# A helical minibinder against a bacterial cupin domain

A tryptophan lies on a β-strand of the target, a bacterial cupin type-2 domain-containing protein, in a site rich in leucines. Its indole ring offers both a broad nonpolar face and an NH group that can donate a hydrogen bond. A 67-residue minibinder meets this site with two helices.

Target sequence: MGNLWQLPDPLPDQEQFDLLLQNSNITLERIVSSGQITPAGEWYDQDRAEWVVLLQGKAEITYDTGELISLNQGDYLLIPARKKHRVTFTSQQPPCIWLALHFS

Starting binder sequence: SLEEDERDYRMLQRGKRNIEEAKREIERKGELTPELRALFEIILNSFRRALRELKEEIEREKKEANQ

Here is the predicted structure of the unmutated complex.
Amino acid sequence: MGNLWQLPDPLPDQEQFDLLLQNSNITLERIVSSGQITPAGEWYDQDRAEWVVLLQGKAEITYDTGELISLNQGDYLLIPARKKHRVTFTSQQPPCIWLALHFS
Amino acid sequence: SLEEDERDYRMLQRGKRNIEEAKREIERKGELTPELRALFEIILNSFRRALRELKEEIEREKKEANQ
């Protein structure tokens, strides 16, 4: 039994990743972010598509094309496989709670 | 573009099938808690909506391409 809304206290310096479910075709994680972003010059470039939902907070994701996607509480986004992206903003008050599903 | 949208549609369809199979697998193991079932339902409902919306967009794009 778990609670998606329960935050670590105190919040860690790095993002917290909690594996909720994994099989050969999917990985489901909860992610807690509080100001952390993808370092400049680094990009995620994943073999699997990702369905991400922002359950709490505000965030921004930027594609390598320069397109910026703003996410508010309850927003979801499909990031296709091999689409380069970075997280360019995560709120601290409140912290971000994400639900990320990687699938093939 | 139409090509990109059709690719995304196929990817979402495949993803939805894999998520459904993952749910069945966990259910067979007796590990499908009420909390996890609720998460699967949220995810699957969002996929159904996304597929519906993207199908409508694809149909619009095909219509425009034939004009």

All structures and binding effects described here come from prediction rather than measurement. Each design makes one substitution in the parent, the best binder so far, and is compared with it.

## Design 1: E35V

Glu35, in the binder's second helix, rests against the target's Met1. Replacing it with valine is predicted to be a neutral change. Val35 makes no lasting contact, and several nonpolar contacts rearrange elsewhere. The contact with Met1 seems dispensable at this position.

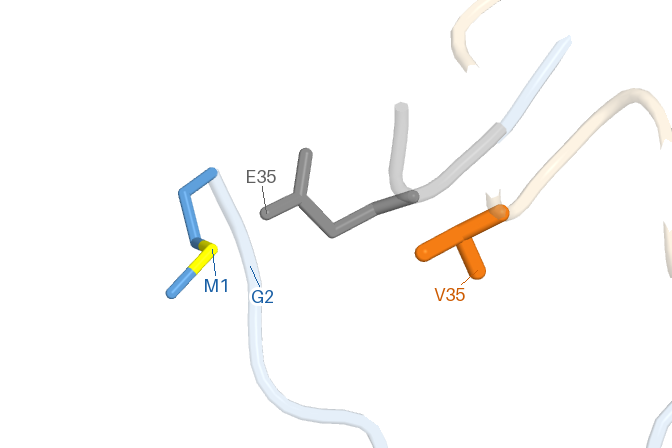
The E35V substitution beside target Met1 and Gly2, with the old side chain gray, the new one orange and target residues blue. The close-ups each come from a single predicted structure, whose polar contacts are dashed; the discussion ignores those that don't recur across predictions.

## Design 2: F47Q

The binder's Phe47, also in the second helix, lies against target Trp51, Leu101 and Phe103. The F47Q variant is a weaker predicted binder than the parent. It cannot be placed reliably on the target, plausibly because a polar amide is a poor replacement for an aromatic ring among hydrophobic neighbors.

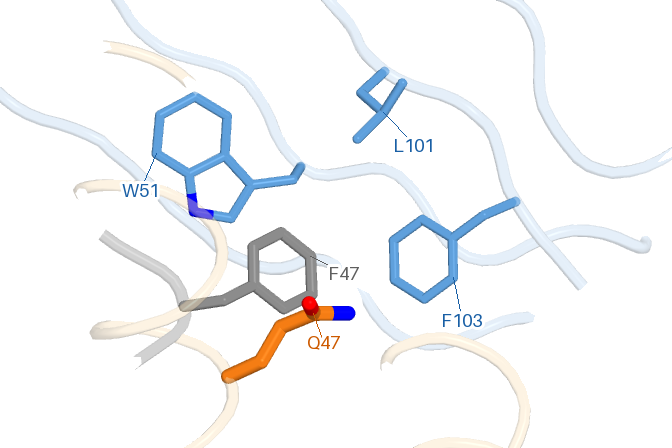
F47Q with target Trp51, Leu101 and Phe103.

## Design 3: S46Y

Binder Ser46 touches the target's Trp51 and forms a hydrogen bond with it. With tyrosine here, the modelled hold is neither tighter nor looser. Tyr46 gives up the bond but lies against Trp51 and Val53, while binder Met11 reaches target Phe103 and binder Glu53 bonds to target Tyr76. These gains may offset the loss.

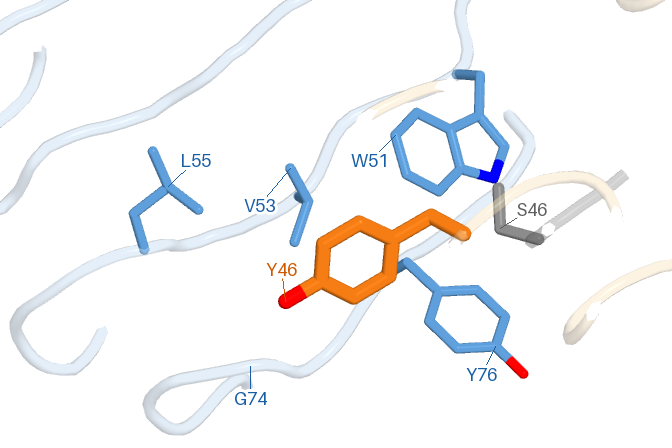
S46Y with target Trp51, Val53, Leu55, Gly74 and Tyr76.

## Design 4: F40R

Phe40 of the binder's second helix contacts target Leu21. Substituting arginine is a predicted setback. No dependable bound arrangement emerges, and a likely reason is the cost of bringing a charged guanidinium group against a leucine.

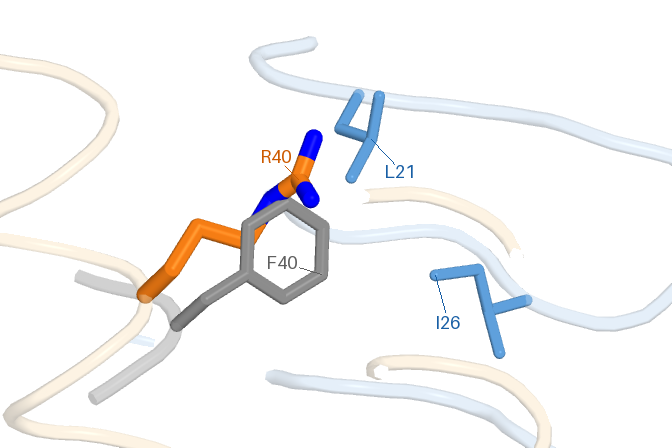
F40R with target Leu21 and Ile26.

## Design 5: R14T

Arg14, in the binder's first helix, only grazes the target's terminal Ser104. The R14T variant is expected to bind about as well as the parent. Threonine makes the same glancing contact, which suggests that neither length nor charge matters much here.

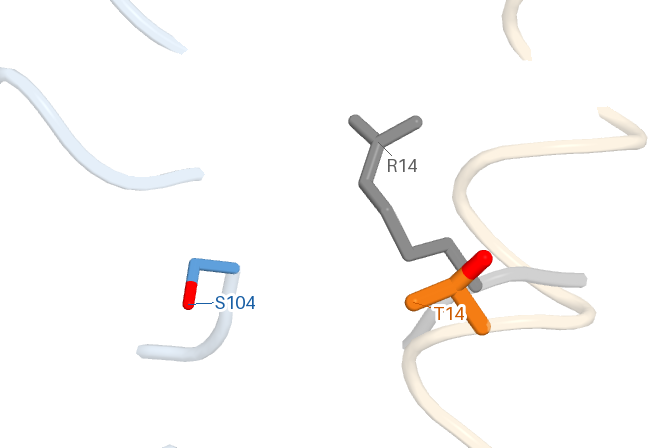
R14T beside target Ser104.

## Design 6: L12D

Binder Leu12, in the first helix, meets target Leu78. Changing it to aspartate loosens the predicted hold, and the binder's position becomes uncertain. A short carboxylate side chain probably loses favorable contact with water and gains little from the leucine opposite.

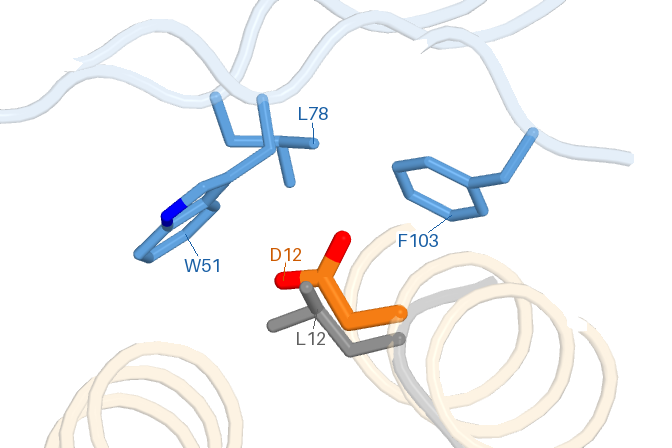
L12D, with the variant laid onto the parent's pose, near target Trp51, Leu78 and Phe103.

## Design 7: S46V

Valine replaces binder Ser46, the hydrogen-bonding partner of target Trp51. The computed result is a setback, and the model offers no trustworthy placement. Tyrosine also lacks this bond and is tolerated, so its loss is unlikely to be the whole explanation. Valine may bring too little in exchange, and its β-branched shape is less suited to a helix.

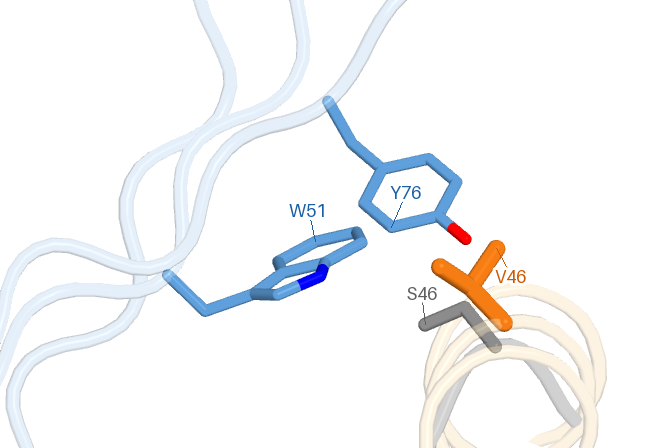
S46V with target Trp51 and Tyr76.

## Design 8: N18E

Asn18, in the binder's first helix, touches target Asn25 and hydrogen-bonds to the backbone of Ser104. The N18E variant is a far stronger predicted binder than the parent, and it becomes the new parent.

Glu18 trades the Ser104 bond for one to Asn25 and lies along target Asn25 and Ile26. Its longer side chain plausibly brings a good acceptor within reach of the asparagine amide. The wider interface also shifts: binder Asp8, Met11 and Leu39 gain target Leu78, Phe103 and Leu20, respectively, while binder Ala22, Ile43 and Phe47 lose target Ile26, Leu28 and Phe103. The benefit may therefore extend beyond the new bond.

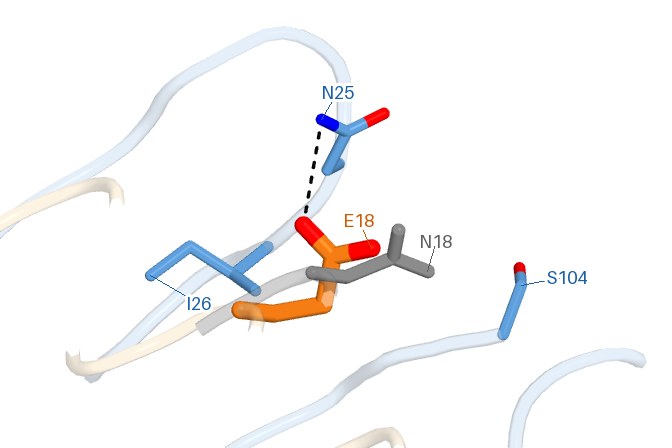
N18E with target Asn25, Ile26 and Ser104.

## Design 9: I43L

In the new parent, Ile43 of the binder's second helix contacts target Trp51 and Leu101. Leucine leaves the modelled hold essentially unchanged. It meets target Leu28 and Leu99 instead, apparently exchanging one hydrophobic fit for an equivalent one. Isoleucine stays.

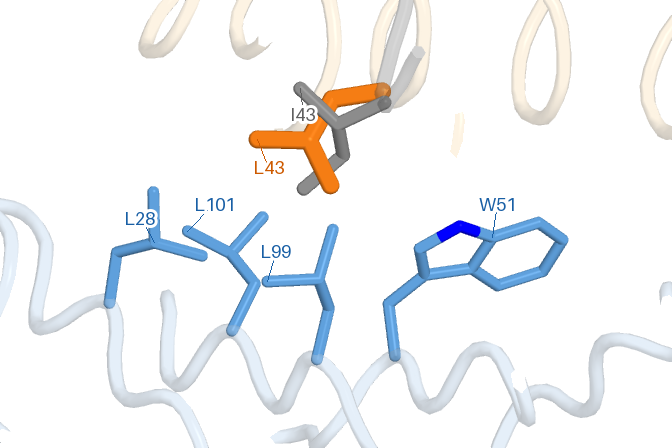
I43L with target Leu28, Trp51, Leu99 and Leu101.

## Design 10: M11H

Met11, in the binder's first helix, nestles among target Ala49, Leu78, Pro80 and Phe103. Histidine here is predicted to be a major setback. The complex has no well-defined arrangement, perhaps because a rigid, polar imidazole suits this nonpolar patch poorly.

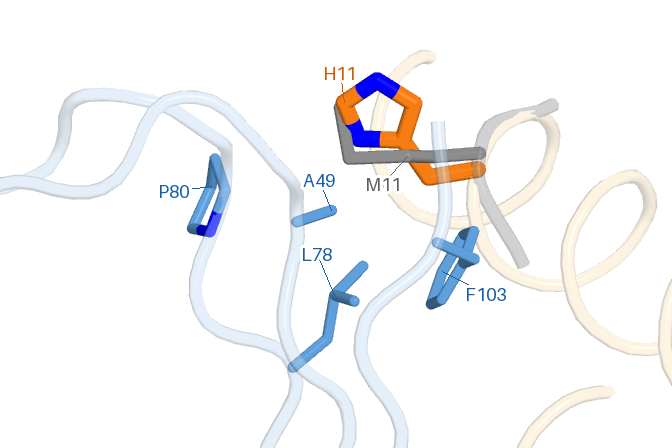
M11H with target Ala49, Leu78, Pro80 and Phe103.

## Design 11: L12M

Binder Leu12 now touches both Trp51 and Leu78 of the target. The L12M variant is expected to bind much more weakly than the parent. Met12 keeps Leu78 but loses Trp51. Binder Glu18 and Ile43 also lose contact with target Ile26 and Leu101, although binder Ala22 and Ile43 regain target Ile26 and Leu28. Since both aspartate and methionine fare worse, the position seems to need leucine's branched shape as well as its hydrophobicity.

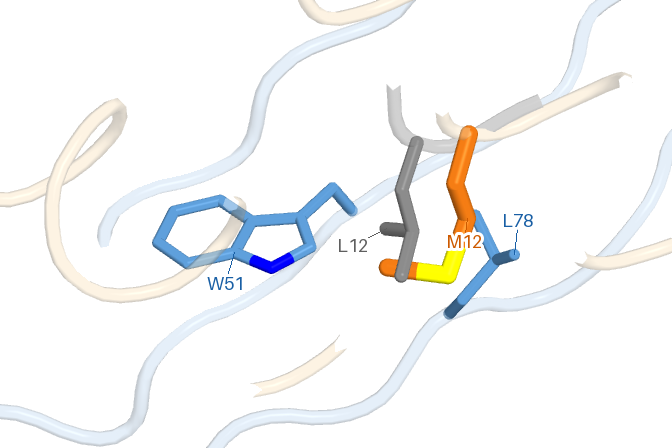
L12M with target Trp51 and Leu78.

## Design 12: L36Y

Leu36, early in the binder's second helix, has no consistent contact with the target. Tyrosine tightens the predicted hold, and L36Y is carried forward. Tyr36 lies against target Met1 and hydrogen-bonds to the backbone of Leu20. A long ring tipped with a hydroxyl probably spans a gap that leucine cannot, adding both nonpolar and polar contact.

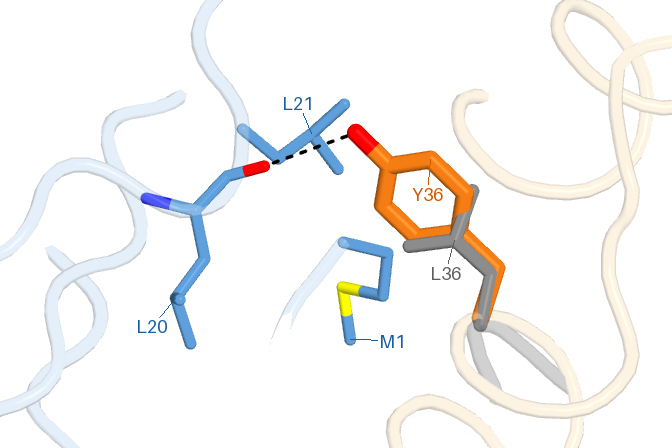
L36Y with target Met1, Leu20 and Leu21.

## Design 13: R49K

Arg49, in the binder's second helix, lies against target Tyr76. The exchange for lysine is computed to be neutral and is not kept. Lys49 preserves the contact, suggesting that either long, positively charged side chain can serve beside the ring.

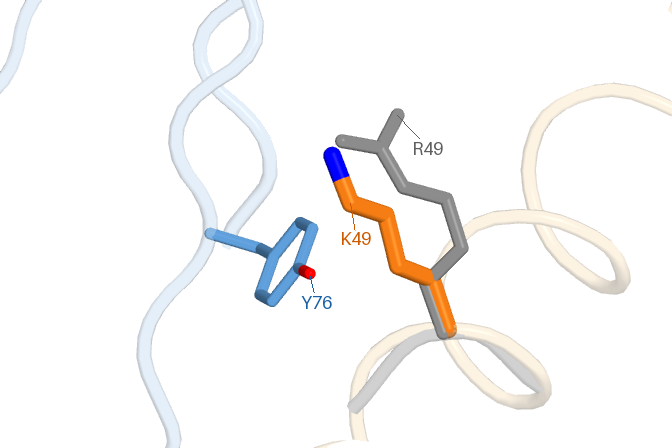
R49K beside target Tyr76.

## Design 14: A38E

Binder Ala38, in the second helix, makes no sustained contact with the target. The A38E variant is a stronger predicted binder than the parent and takes its place. Glu38 forms a hydrogen bond with Trp5 in the target's N-terminal loop, presumably accepting it from the indole NH, which alanine cannot do. Binder Ile43 also regains target Leu28.

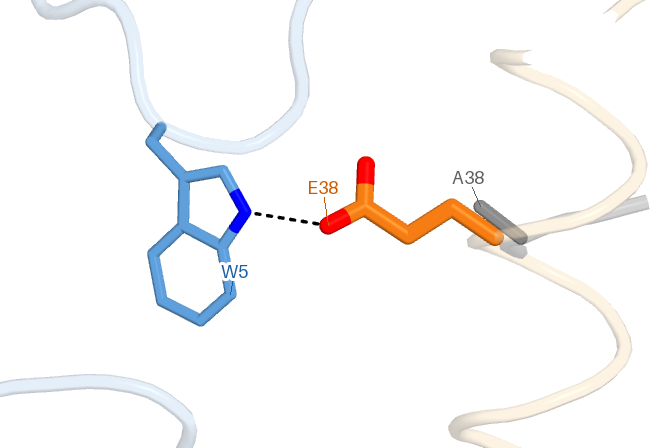
A38E beside target Trp5.

## Design 15: R49K

Lysine again replaces binder Arg49, which still contacts target Tyr76 in the parent carrying Glu38. The modelled hold is no tighter and no looser. Lys49 maintains the contact, so the two residues appear interchangeable in this background too, and arginine remains.

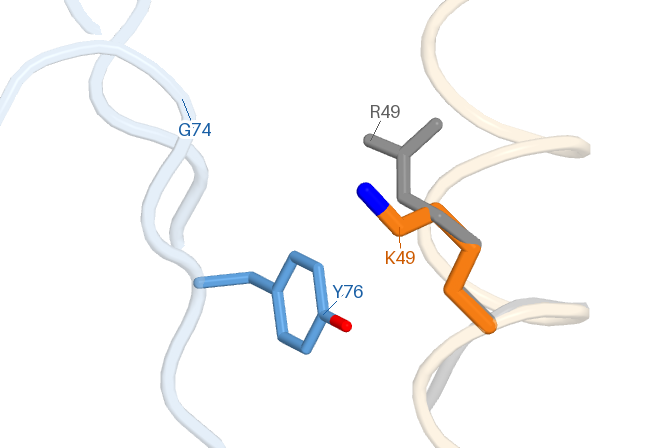
R49K with target Gly74 and Tyr76.

## Design 16: F47N

In this parent, binder Phe47 rests against target Trp51 and Leu101. Asparagine is a large predicted setback. Asn47 only brushes Trp51, and binder Ile43, a helical turn away, loses target Leu28 and Leu101. Together with the glutamine result, this suggests that a large nonpolar group here supports the surrounding hydrophobic cluster.

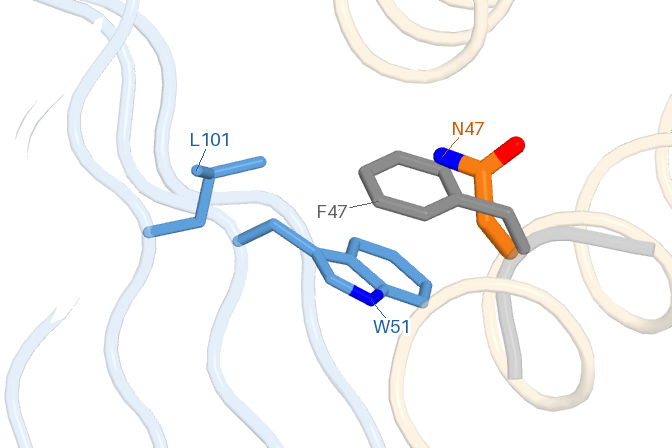
F47N with target Trp51 and Leu101.

## Design 17: A50S

Ala50, in the binder's second helix, sits against target Trp51 and Tyr76. The A50S variant is predicted to bind far more weakly than the parent. Ser50 keeps Tyr76 and forms a hydrogen bond to Trp51, but binder Ser46 loses its own. Binder Leu12 and Ile43 also part from target Trp51 and Leu101, respectively. The indole has only one NH, so the new hydroxyl may simply take over an existing bond while disturbing the nonpolar fit around it.

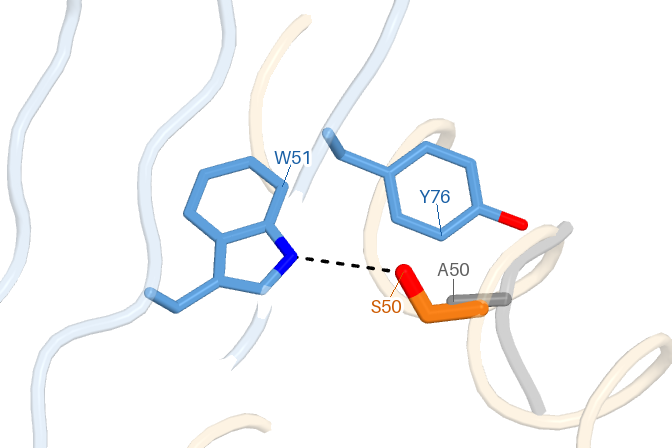
A50S with target Trp51 and Tyr76.

## Design 18: M11I

Binder Met11 contacts target Leu78 and Pro80 in the current parent. Isoleucine makes no appreciable difference to the computed hold, and methionine is retained. Ile11 keeps Leu78 and trades Pro80 for Phe103. Set beside histidine, this implies that nonpolar character matters more here than exact shape.

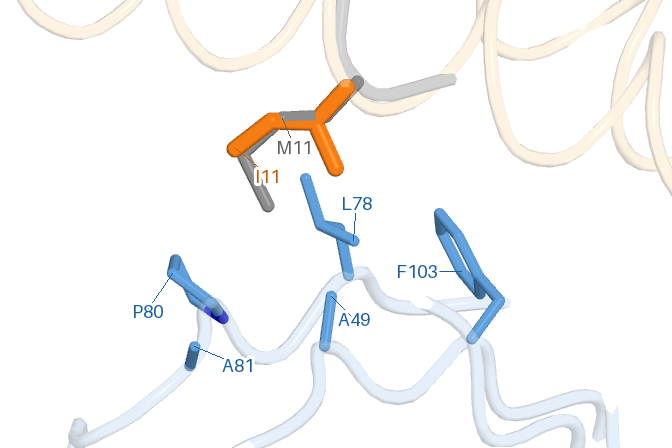
M11I with target Ala49, Leu78, Pro80, Ala81 and Phe103.

## Design 19: S46V

Valine again replaces binder Ser46, which in this parent bonds to target Trp51 and touches both it and Tyr76. The prediction is a setback. Val46 contacts Trp51, Val53 and Tyr76, and binder Arg49 gains a hydrogen bond to the backbone of target Gly74. However, the Trp51 bond is gone and binder Ile43 loses target Leu101. Valine's added contacts seem not to repay these losses, whereas tyrosine's did in the starting design.

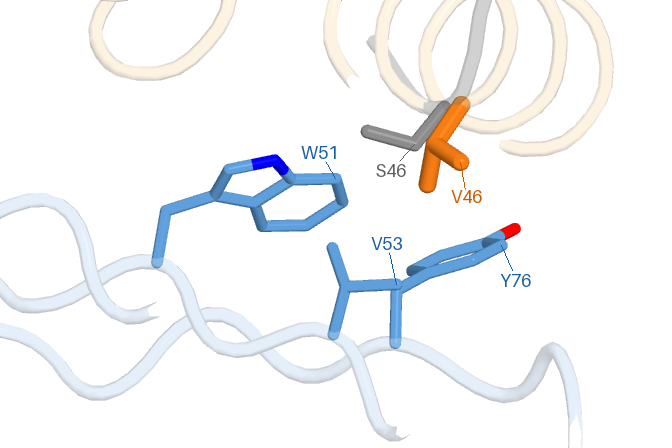
S46V with target Trp51, Val53 and Tyr76.

## The final design

The best design combines N18E, L36Y and A38E. It is predicted to bind far better than the starting binder, and its interface is modelled with confidence.

Final binder sequence: SLEEDERDYRMLQRGKREIEEAKREIERKGELTPEYRELFEIILNSFRRALRELKEEIEREKKEANQ

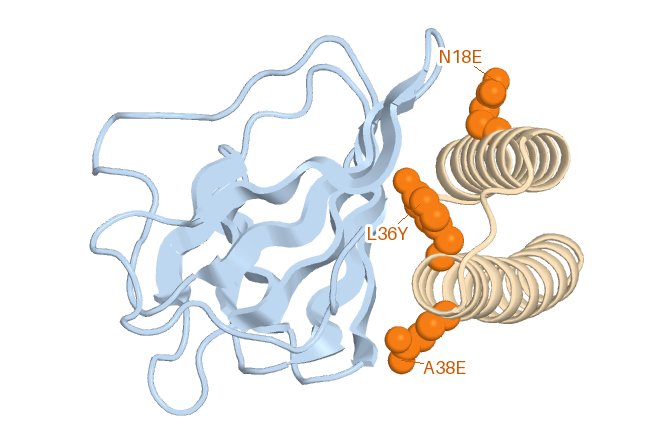
The final complex, with the target pale blue, the binder pale orange and the side chains that differ from the start shown as orange spheres.

## What this target wants from a binder

The predictions favor a hydrophobic core built around target Trp51 and the nearby leucines. On the binder, this means phenylalanine at 47, leucine at 12 and a small nonpolar alanine at 50, all against the tryptophan, with phenylalanine at 40 covering target Leu21. Binder position 11 accepts methionine or isoleucine, and position 43 isoleucine or leucine. At 46, serine supplies a hydrogen bond to Trp51, and tyrosine is tolerated in the starting design.

The predicted gains come from around this core, where a longer side chain reaches a polar partner: binder Glu18 to target Asn25, Tyr36 to the target's Leu20 backbone, and Glu38 to target Trp5. Binder positions 14, 35 and 49 are indifferent to the substitutions tried.

The models argue against polar or charged replacements at binder positions 11, 12, 40 and 47, and against methionine at 12, valine at 46 and serine at 50. A new hydrogen bond appears to help when it leaves the hydrophobic core well fitted, and it does not make up for disturbing that core.